Engineer: How does a nanobody grip a surface that mixes arginines and acidic side chains with exposed prolines? The target is an HTH hxlR-type domain-containing protein from Rhodobium.

Target sequence: MHCNCPVTTTLEILGGRWKPIILYCLQDGPVRFNALKRMIPGITQRMLTLSLRELETDGLILRHVREVVPPHVDYAMSPLGDSLRPVLHAMNEWGAYYRTQTTPQKARSDAA

Starting nanobody: EVQLVESGGGLVQAGGSLRLSCVASGIIIEDNELAWYRQPPGNERDWVATIEGDKASYADSVKGRFTVSRDNAKNTLYLQMNSLEPEDTATYYCWDFDDRIWGQGTLVTVSS

The predicted pose of the binder on its target:
């Protein structure tokens, strides 16, 4: 028997490197595809497309089509996606904290 | 300081018209992609219209009734709203996709 705790669900939904980062970028308002790609260094167009599709399928973002030919779309947080703001904030806060703990000069000056 | 300020909202009877303005300061909006969103009471913000260059796109619910435009000399985005219906009651916001900033909002109330 395996533990079926809610943390497992969170990991499945936010799994991979890119999904939390994409959601973090969408917190201020709707963003065009190319702008998202520019905001996330290192992401490829294919990985962004796949990640956005999965986020939309999971109900965390909305894809807004403004024109069909040629396609012209932007992406925004859904209400469910917005409910993740405390989680995204906590991830960001801990990441910032971790960076201060791994800066060798600060750690060594305290040890002397 | 960078800001967007909406104005022109108010109380209007069904079938009436209003023109909303969004004045930008601290930025130049000439080359930006700009949008109008609205937030009905107790609901999430919904996309209304977008303008990029000379091209405008509209939500189906407002097509033929609303017209988005801009005056680059006045650094201002407009929304002309005709044939208003009670369902158009909302706080209207402008959004700048390039600078990622919201306006403060202007309330439109359409009574039957």
């Amino acid at each position: 028997m395996h533990c079926n705790c809610p943390v497992t669900t969170t990991l499945e939904i936010l799994g991979g490197r890119w999904k939390p980062i994409i959601l973090y970028c969408l917190q201020d308002g709707p963003v065009r595809f190319n702008a998202l790609k520019r905001m996330i260094p290192g992401i490829t167009q294919r990985m962004l497309t796949l990640s956005l599709r999965e986020l939309e399928t999971d109900g965390l973002i909305l894809r807004h089509v403004r024109e069909v030919v040629p396609p012209h779309v932007d992406y925004a947080m859904s209400p469910l996606g917005d409910s993740l703001r405390p989680v995204l904030h906590a991830m960001n806060e801990w990441g910032a904290y971790y960076r201060t703990q791994t800066t060798p000069q600060k750690a060594r000056s305290d040890a002397a | 300081e960078v800001q967007l300020v909406e104005s022109g909202g108010g109380l209007v009877q069904a079938g009436g018209s209003l023109r909303l303005s969004c004045v930008a300061s601290g930025i130049i909006i000439e080359d930006n992609e700009l949008a109008w969103y609205r937030q009905p009471p107790g609901n999430e913000r919904d996309w209304v219209a977008t303008i990029e260059g000379d091209k405008a796109s509209y939500a189906d619910s407002v097509k033929g009734r609303f017209t988005v435009s801009r005056d680059n000399a006045k650094n201002t985005l407009y929304l002309q709203m005709n044939s208003l219906e009670p369902e158009d009651t909302a706080t209207y916001y402008c959004w700048d996709f390039d600078d990622r900033i919201w306006g403060q909002g202007t309330l439109v109330t359409v009574s039957s």

Analyst: It has to pair charges while covering nonpolar patches. Every structure and outcome here is computed, with no binding measured in an assay. Numbering runs sequentially along each chain, not by an antibody scheme, and mutations are always in the binder.

Engineer: The first candidate puts threonine in place of Ile28, aspartate in place of Glu33 and histidine in place of Ser57. Glu33 forms salt bridges with target Arg32 and Arg66, Ser57 grazes target Glu67, and Ile28 has no steady partner. Does it gain or lose affinity?

Analyst: It loses predicted affinity. No reliable pose emerges, so contacts cannot show which mutation is responsible.

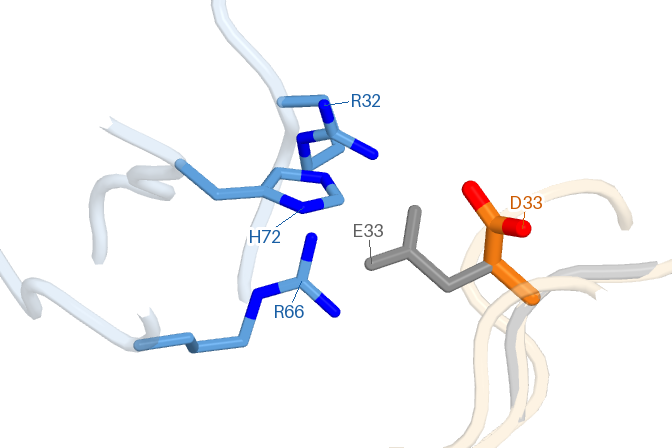
Aspartate in place of Glu33, overlaid on the earlier pose near target Arg32, Arg66 and His72, with old side chains gray, new ones orange and target residues blue. Here and below, any dashes link polar atoms that lie close in one sampled model; only those that persist from model to model count as bonds in the text.

Engineer: Take leucine in place of Ala56, isoleucine in place of Ser57 and tryptophan in place of Phe97. Ala56 makes no contact, while Phe97 in CDR3 rests on target Pro30 and Asp74. Would this outcompete the start?

Analyst: No, it is predicted to lose, and its placement is uncertain. Tryptophan may be too bulky there, though it is not tested alone.

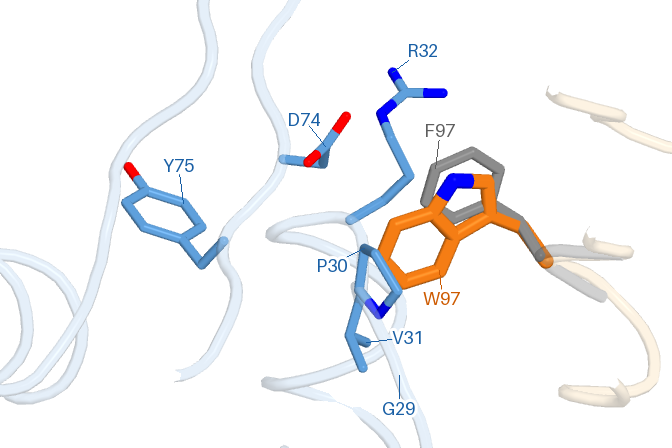
Tryptophan in place of Phe97, overlaid on the earlier pose near target Pro30, Arg32 and Asp74.

Engineer: What about asparagine in place of Asp31 and threonine in place of Lys55, both out of contact, with histidine in place of Ser57? Is binding preserved, improved or reduced?

Analyst: Improved, in the prediction, so this becomes the working design. His57 in CDR2 hydrogen-bonds to target Glu67 and packs against it and His72. A ring that reaches farther than serine plausibly helps, but the other mutations may contribute.

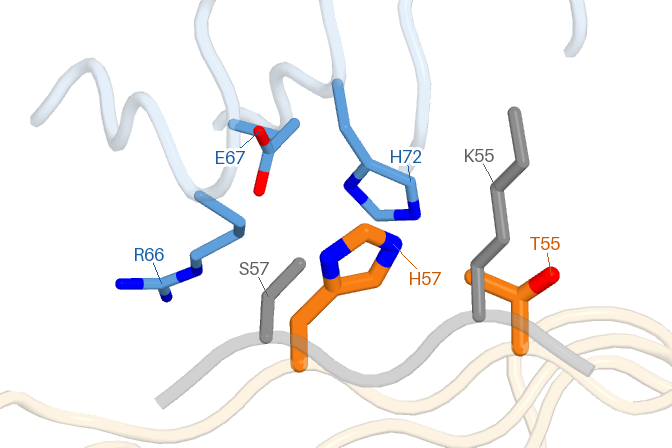
Histidine in place of Ser57 and threonine in place of Lys55, with target Arg66, Glu67 and His72.

Engineer: Can I order aspartate in place of both Glu33 and Glu52 without losing binding? Both pair with target Arg32, and Glu33 also hydrogen-bonds to target His72.

Analyst: No, predicted binding drops sharply, with no dependable pose. The charges are unchanged, and contacts offer no explanation.

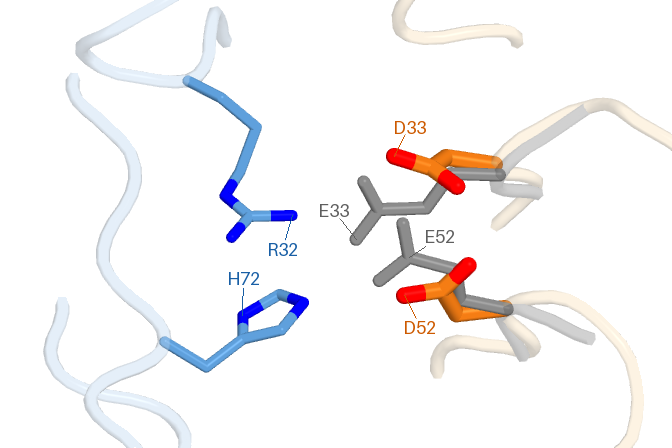
Aspartates in place of Glu33 and Glu52, overlaid on the earlier pose near target Arg32 and His72.

Engineer: Suppose those two aspartates come with alanine in place of Asp99, a CDR3 residue without a steady partner. Is affinity gained or lost?

Analyst: The predicted gain is large, and this is the new working design. Both aspartates pair with target Arg32, and binder Trp47 and Thr50 now meet target His72. Only Ala99 separates this from the previous candidate, so it makes the difference in this background, despite having no steady contact. Removing a negative charge might help CDR3 settle.

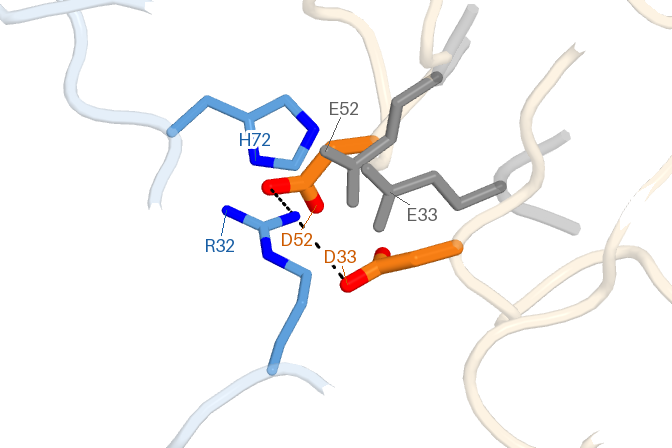
Aspartates in place of Glu33 and Glu52, with target Arg32 and His72.

Engineer: Now take threonine in place of Ile28, glutamate in place of Asp33 and lysine in place of His57. Asp33 holds target Arg32, and His57 touches target Glu67, Pro70 and His72. Would it outcompete the working design?

Analyst: No, it is expected to lose badly. Glu33 keeps the salt bridge, but binder Asp52 loses its own, and Lys57 only brushes target Pro70. Flexible lysine may cover that patch poorly.

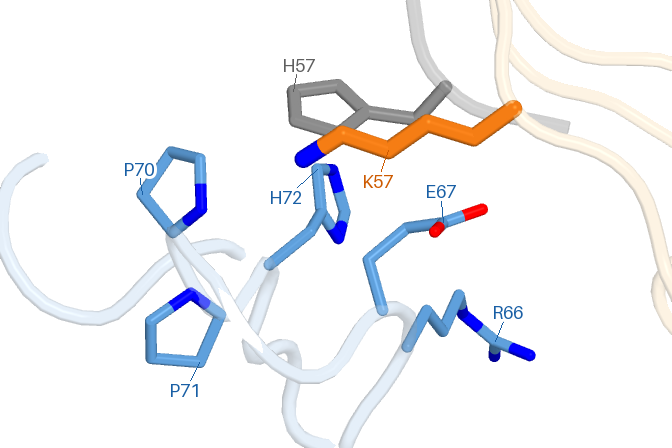
Lysine in place of His57, with target Glu67, Pro70 and His72.

Engineer: And glutamate in place of Asp33, leucine in place of Ala56 and isoleucine in place of His57, the residue against target Glu67? How does binding respond?

Analyst: It is roughly preserved in the prediction, and the working design stays. Ile57 packs on target Arg66, Val68 and His72. That nonpolar contact may offset the lost hydrogen bonds to target Glu67 and His72.

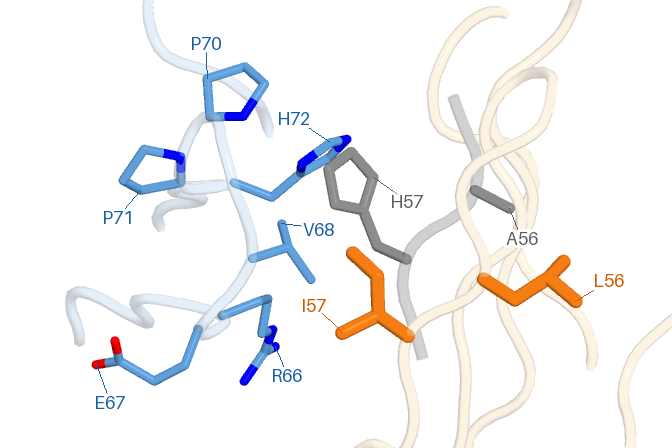
Isoleucine in place of His57 and leucine in place of Ala56, with target Arg66, Val68 and His72.

Engineer: Can I safely order lysine in place of Thr50, threonine in place of Asp52 and glycine in place of Tyr58? These CDR2 residues engage target His72, Arg32 and, through the binder's backbone, Glu67, respectively.

Analyst: No, modelled binding falls steeply. The nanobody docks differently, with Lys50 pairing with target Glu67 and Thr52 on target Val65. The new salt bridge apparently cannot replace the old polar network.

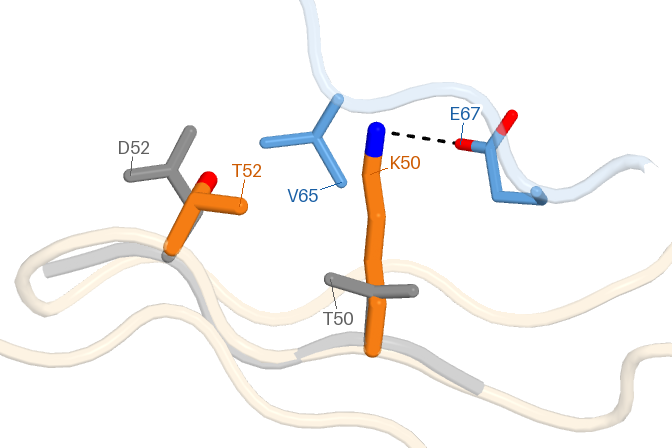
Lysine in place of Thr50 and threonine in place of Asp52, with the old binder overlaid on the new pose near target Val65 and Glu67.

Engineer: Consider threonine in place of Ile28 and leucine in place of Ala56, neither of which steadily touches the target. Does affinity rise or fall?

Analyst: Predicted affinity rises, and both mutations join the working design. Leu56 skims target Glu67 and binder Thr55 now packs on target Pro70, while binder Tyr58 loses its backbone hydrogen bond. CDR2 may sit a little differently, but these contacts hardly explain the gain.

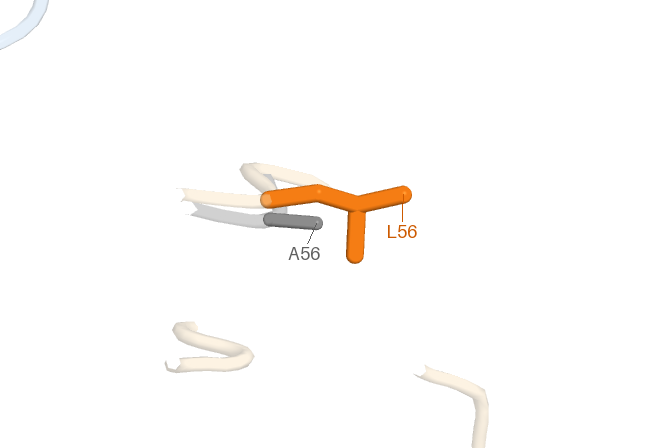
Leucine in place of Ala56, with no target residue near enough to draw.

Engineer: Would serine in place of Thr50, tyrosine in place of Trp95 and glycine in place of Asp98 outcompete that? Thr50 bonds to target His72, Trp95 covers target Asp28, Gly29 and Pro30, and Asp98 pairs with target Arg38.

Analyst: No, it is predicted to trail far behind. The pose changes, Ser50 and Gly98 have no steady partners, and Tyr95 lands on target Pro104. Disturbing several anchors together probably undoes the original fit.

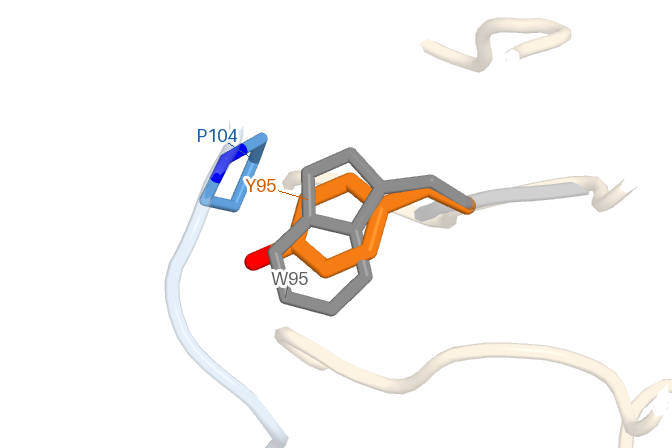
Tyrosine in place of Trp95, with the old binder overlaid on the new pose near target Pro104.

Engineer: What happens to binding with leucine in place of Trp95 and tyrosine in place of Phe97? Both old rings lie on target Pro30, and Phe97 also touches target Val31, Arg32, His72 and Asp74.

Analyst: Computed binding is about the same, and the working design stands. The pose differs, however, and neither new residue makes steady contact. The tie is unexplained and does not show that these swaps suit the original site.

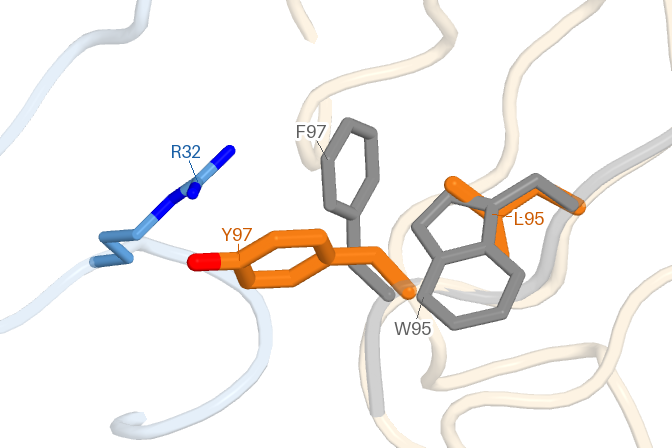
Tyrosine in place of Phe97 and leucine in place of Trp95, with the old binder overlaid on the new pose near target Arg32.

Engineer: Can I order tryptophan in place of Asp33, glycine in place of Asp52 and glycine in place of Leu56? The aspartates hold target Arg32, and Leu56 skims target Glu67.

Analyst: No, expect a large drop, with no convincing pose. Stripping both acidic partners from that arginine is a likely cause.

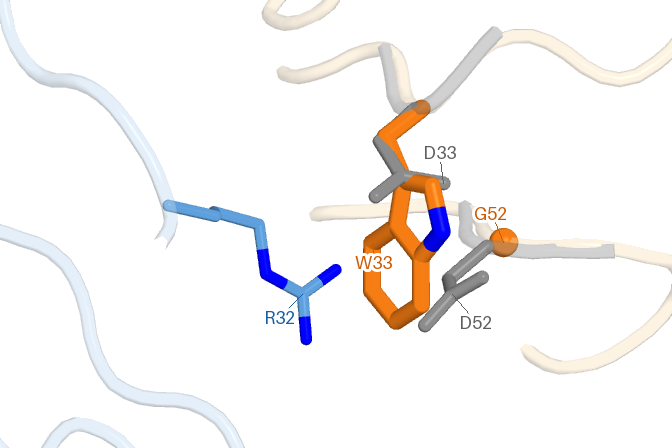
Tryptophan in place of Asp33 and glycine in place of Asp52, overlaid on the earlier pose near target Arg32.

Engineer: Does aspartate in place of Thr50, which meets target His72, gain or lose affinity alongside tyrosine in place of Phe97, which rests on target Pro30?

Analyst: It loses heavily in the prediction. Asp50 pairs with target Arg32 and Tyr97 hydrogen-bonds to target Asp74, but binder Asp52 loses its salt bridge and Trp47 leaves target His72. Crowding acids together or burying a hydroxyl may cost more than the new bonds return.

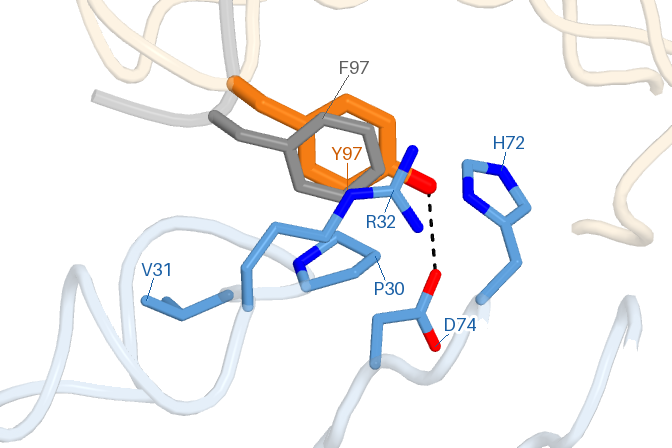
Tyrosine in place of Phe97, with target Pro30, Arg32 and Asp74.

Engineer: Would tryptophan in place of Phe97, on that same patch, outcompete the working design with tyrosine in place of Asp98, the partner of target Arg38?

Analyst: No, it is predicted to lose by a wide margin and has no settled pose. Extra bulk and the missing charge could both matter.

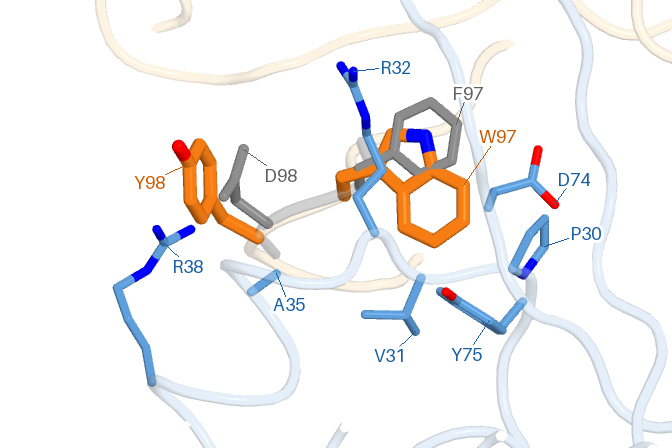
Tryptophan in place of Phe97 and tyrosine in place of Asp98, overlaid on the earlier pose near target Pro30, Arg32 and Arg38.

Engineer: Take aspartate in place of Asn31, glutamate in place of Asp33 and isoleucine in place of His57. Asn31 has no partner, Asp33 holds target Arg32, and His57 bonds to target Glu67. Is binding preserved, improved or reduced?

Analyst: Reduced, by prediction. Ile57 again packs on target Arg66, Val68 and His72, while binder Trp47 and Thr50 leave that histidine and Asp52 meets it. Glu33 and Ile57 appear in an earlier tie, so the added charge at 31 is a suspect, although Thr28 also differs.

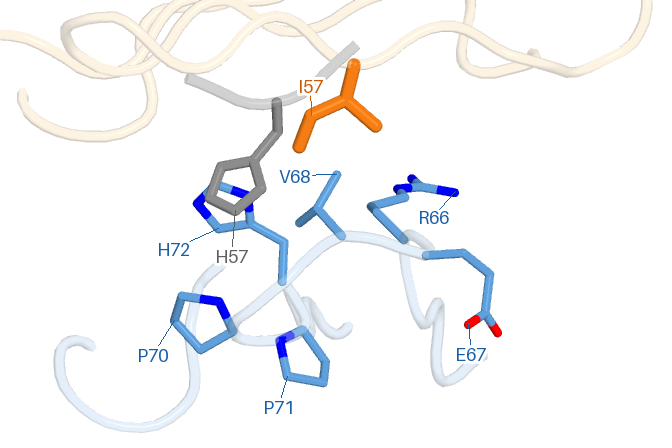
Isoleucine in place of His57, with target Arg66, Val68 and His72.

Engineer: Can I order valine in place of Tyr58, which grazes target Glu67, and proline in place of Phe97, which spans target Pro30 to Asp74?

Analyst: No, predicted binding drops greatly, and no trustworthy pose remains. Proline removes the aromatic face and may distort CDR3.

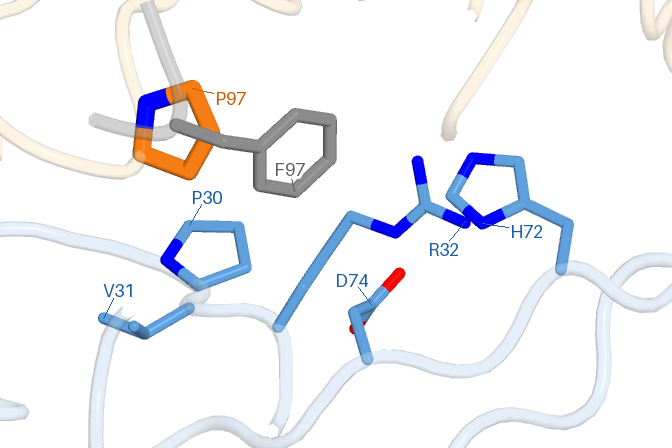
Proline in place of Phe97, overlaid on the earlier pose near target Pro30, Arg32 and Asp74.

Engineer: Which design is best overall?

Analyst: The working design with Thr28, Asn31, Asp33, Asp52, Thr55, Leu56, His57 and Ala99. It has a confidently modelled interface and far better predicted binding than the start.

Final sequence: EVQLVESGGGLVQAGGSLRLSCVASGITIENNDLAWYRQPPGNERDWVATIDGDTLHYADSVKGRFTVSRDNAKNTLYLQMNSLEPEDTATYYCWDFDARIWGQGTLVTVSS

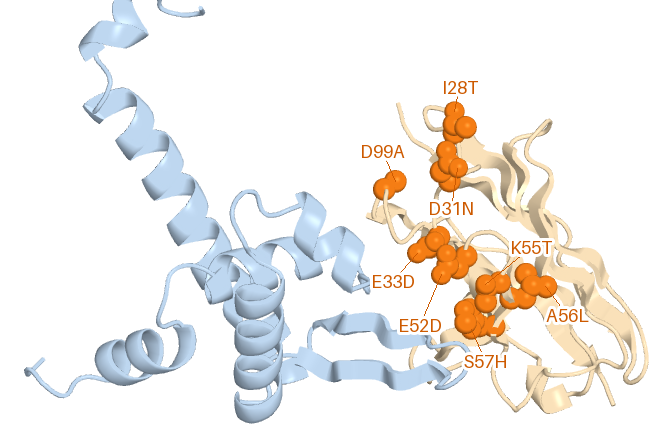
The whole final complex, with the target pale blue, the binder pale orange and side chains that differ from the start as orange spheres.

Engineer: What does this target want from a binder?

Analyst: The predictions favor acids at binder positions 33 and 52 for target Arg32, with aspartates succeeding in the company of Ala99. They favor small, polar Thr50 beside Trp47 at target His72, and His57 against target Glu67, though isoleucine can tie in one combination. Binder Trp95 and Phe97, with framework Tyr37 and Trp102, cover target Pro30 with aromatic rings. At the edge, binder Asp98, Arg100 and Lys63 pair with target Arg38, Asp28 and Glu67, respectively.

They disfavor candidates with a charge at 50, lysine at 57, tryptophan or proline at 97, or no acid at 52 or 98. All those mutations come in combinations, so each warning is an inference.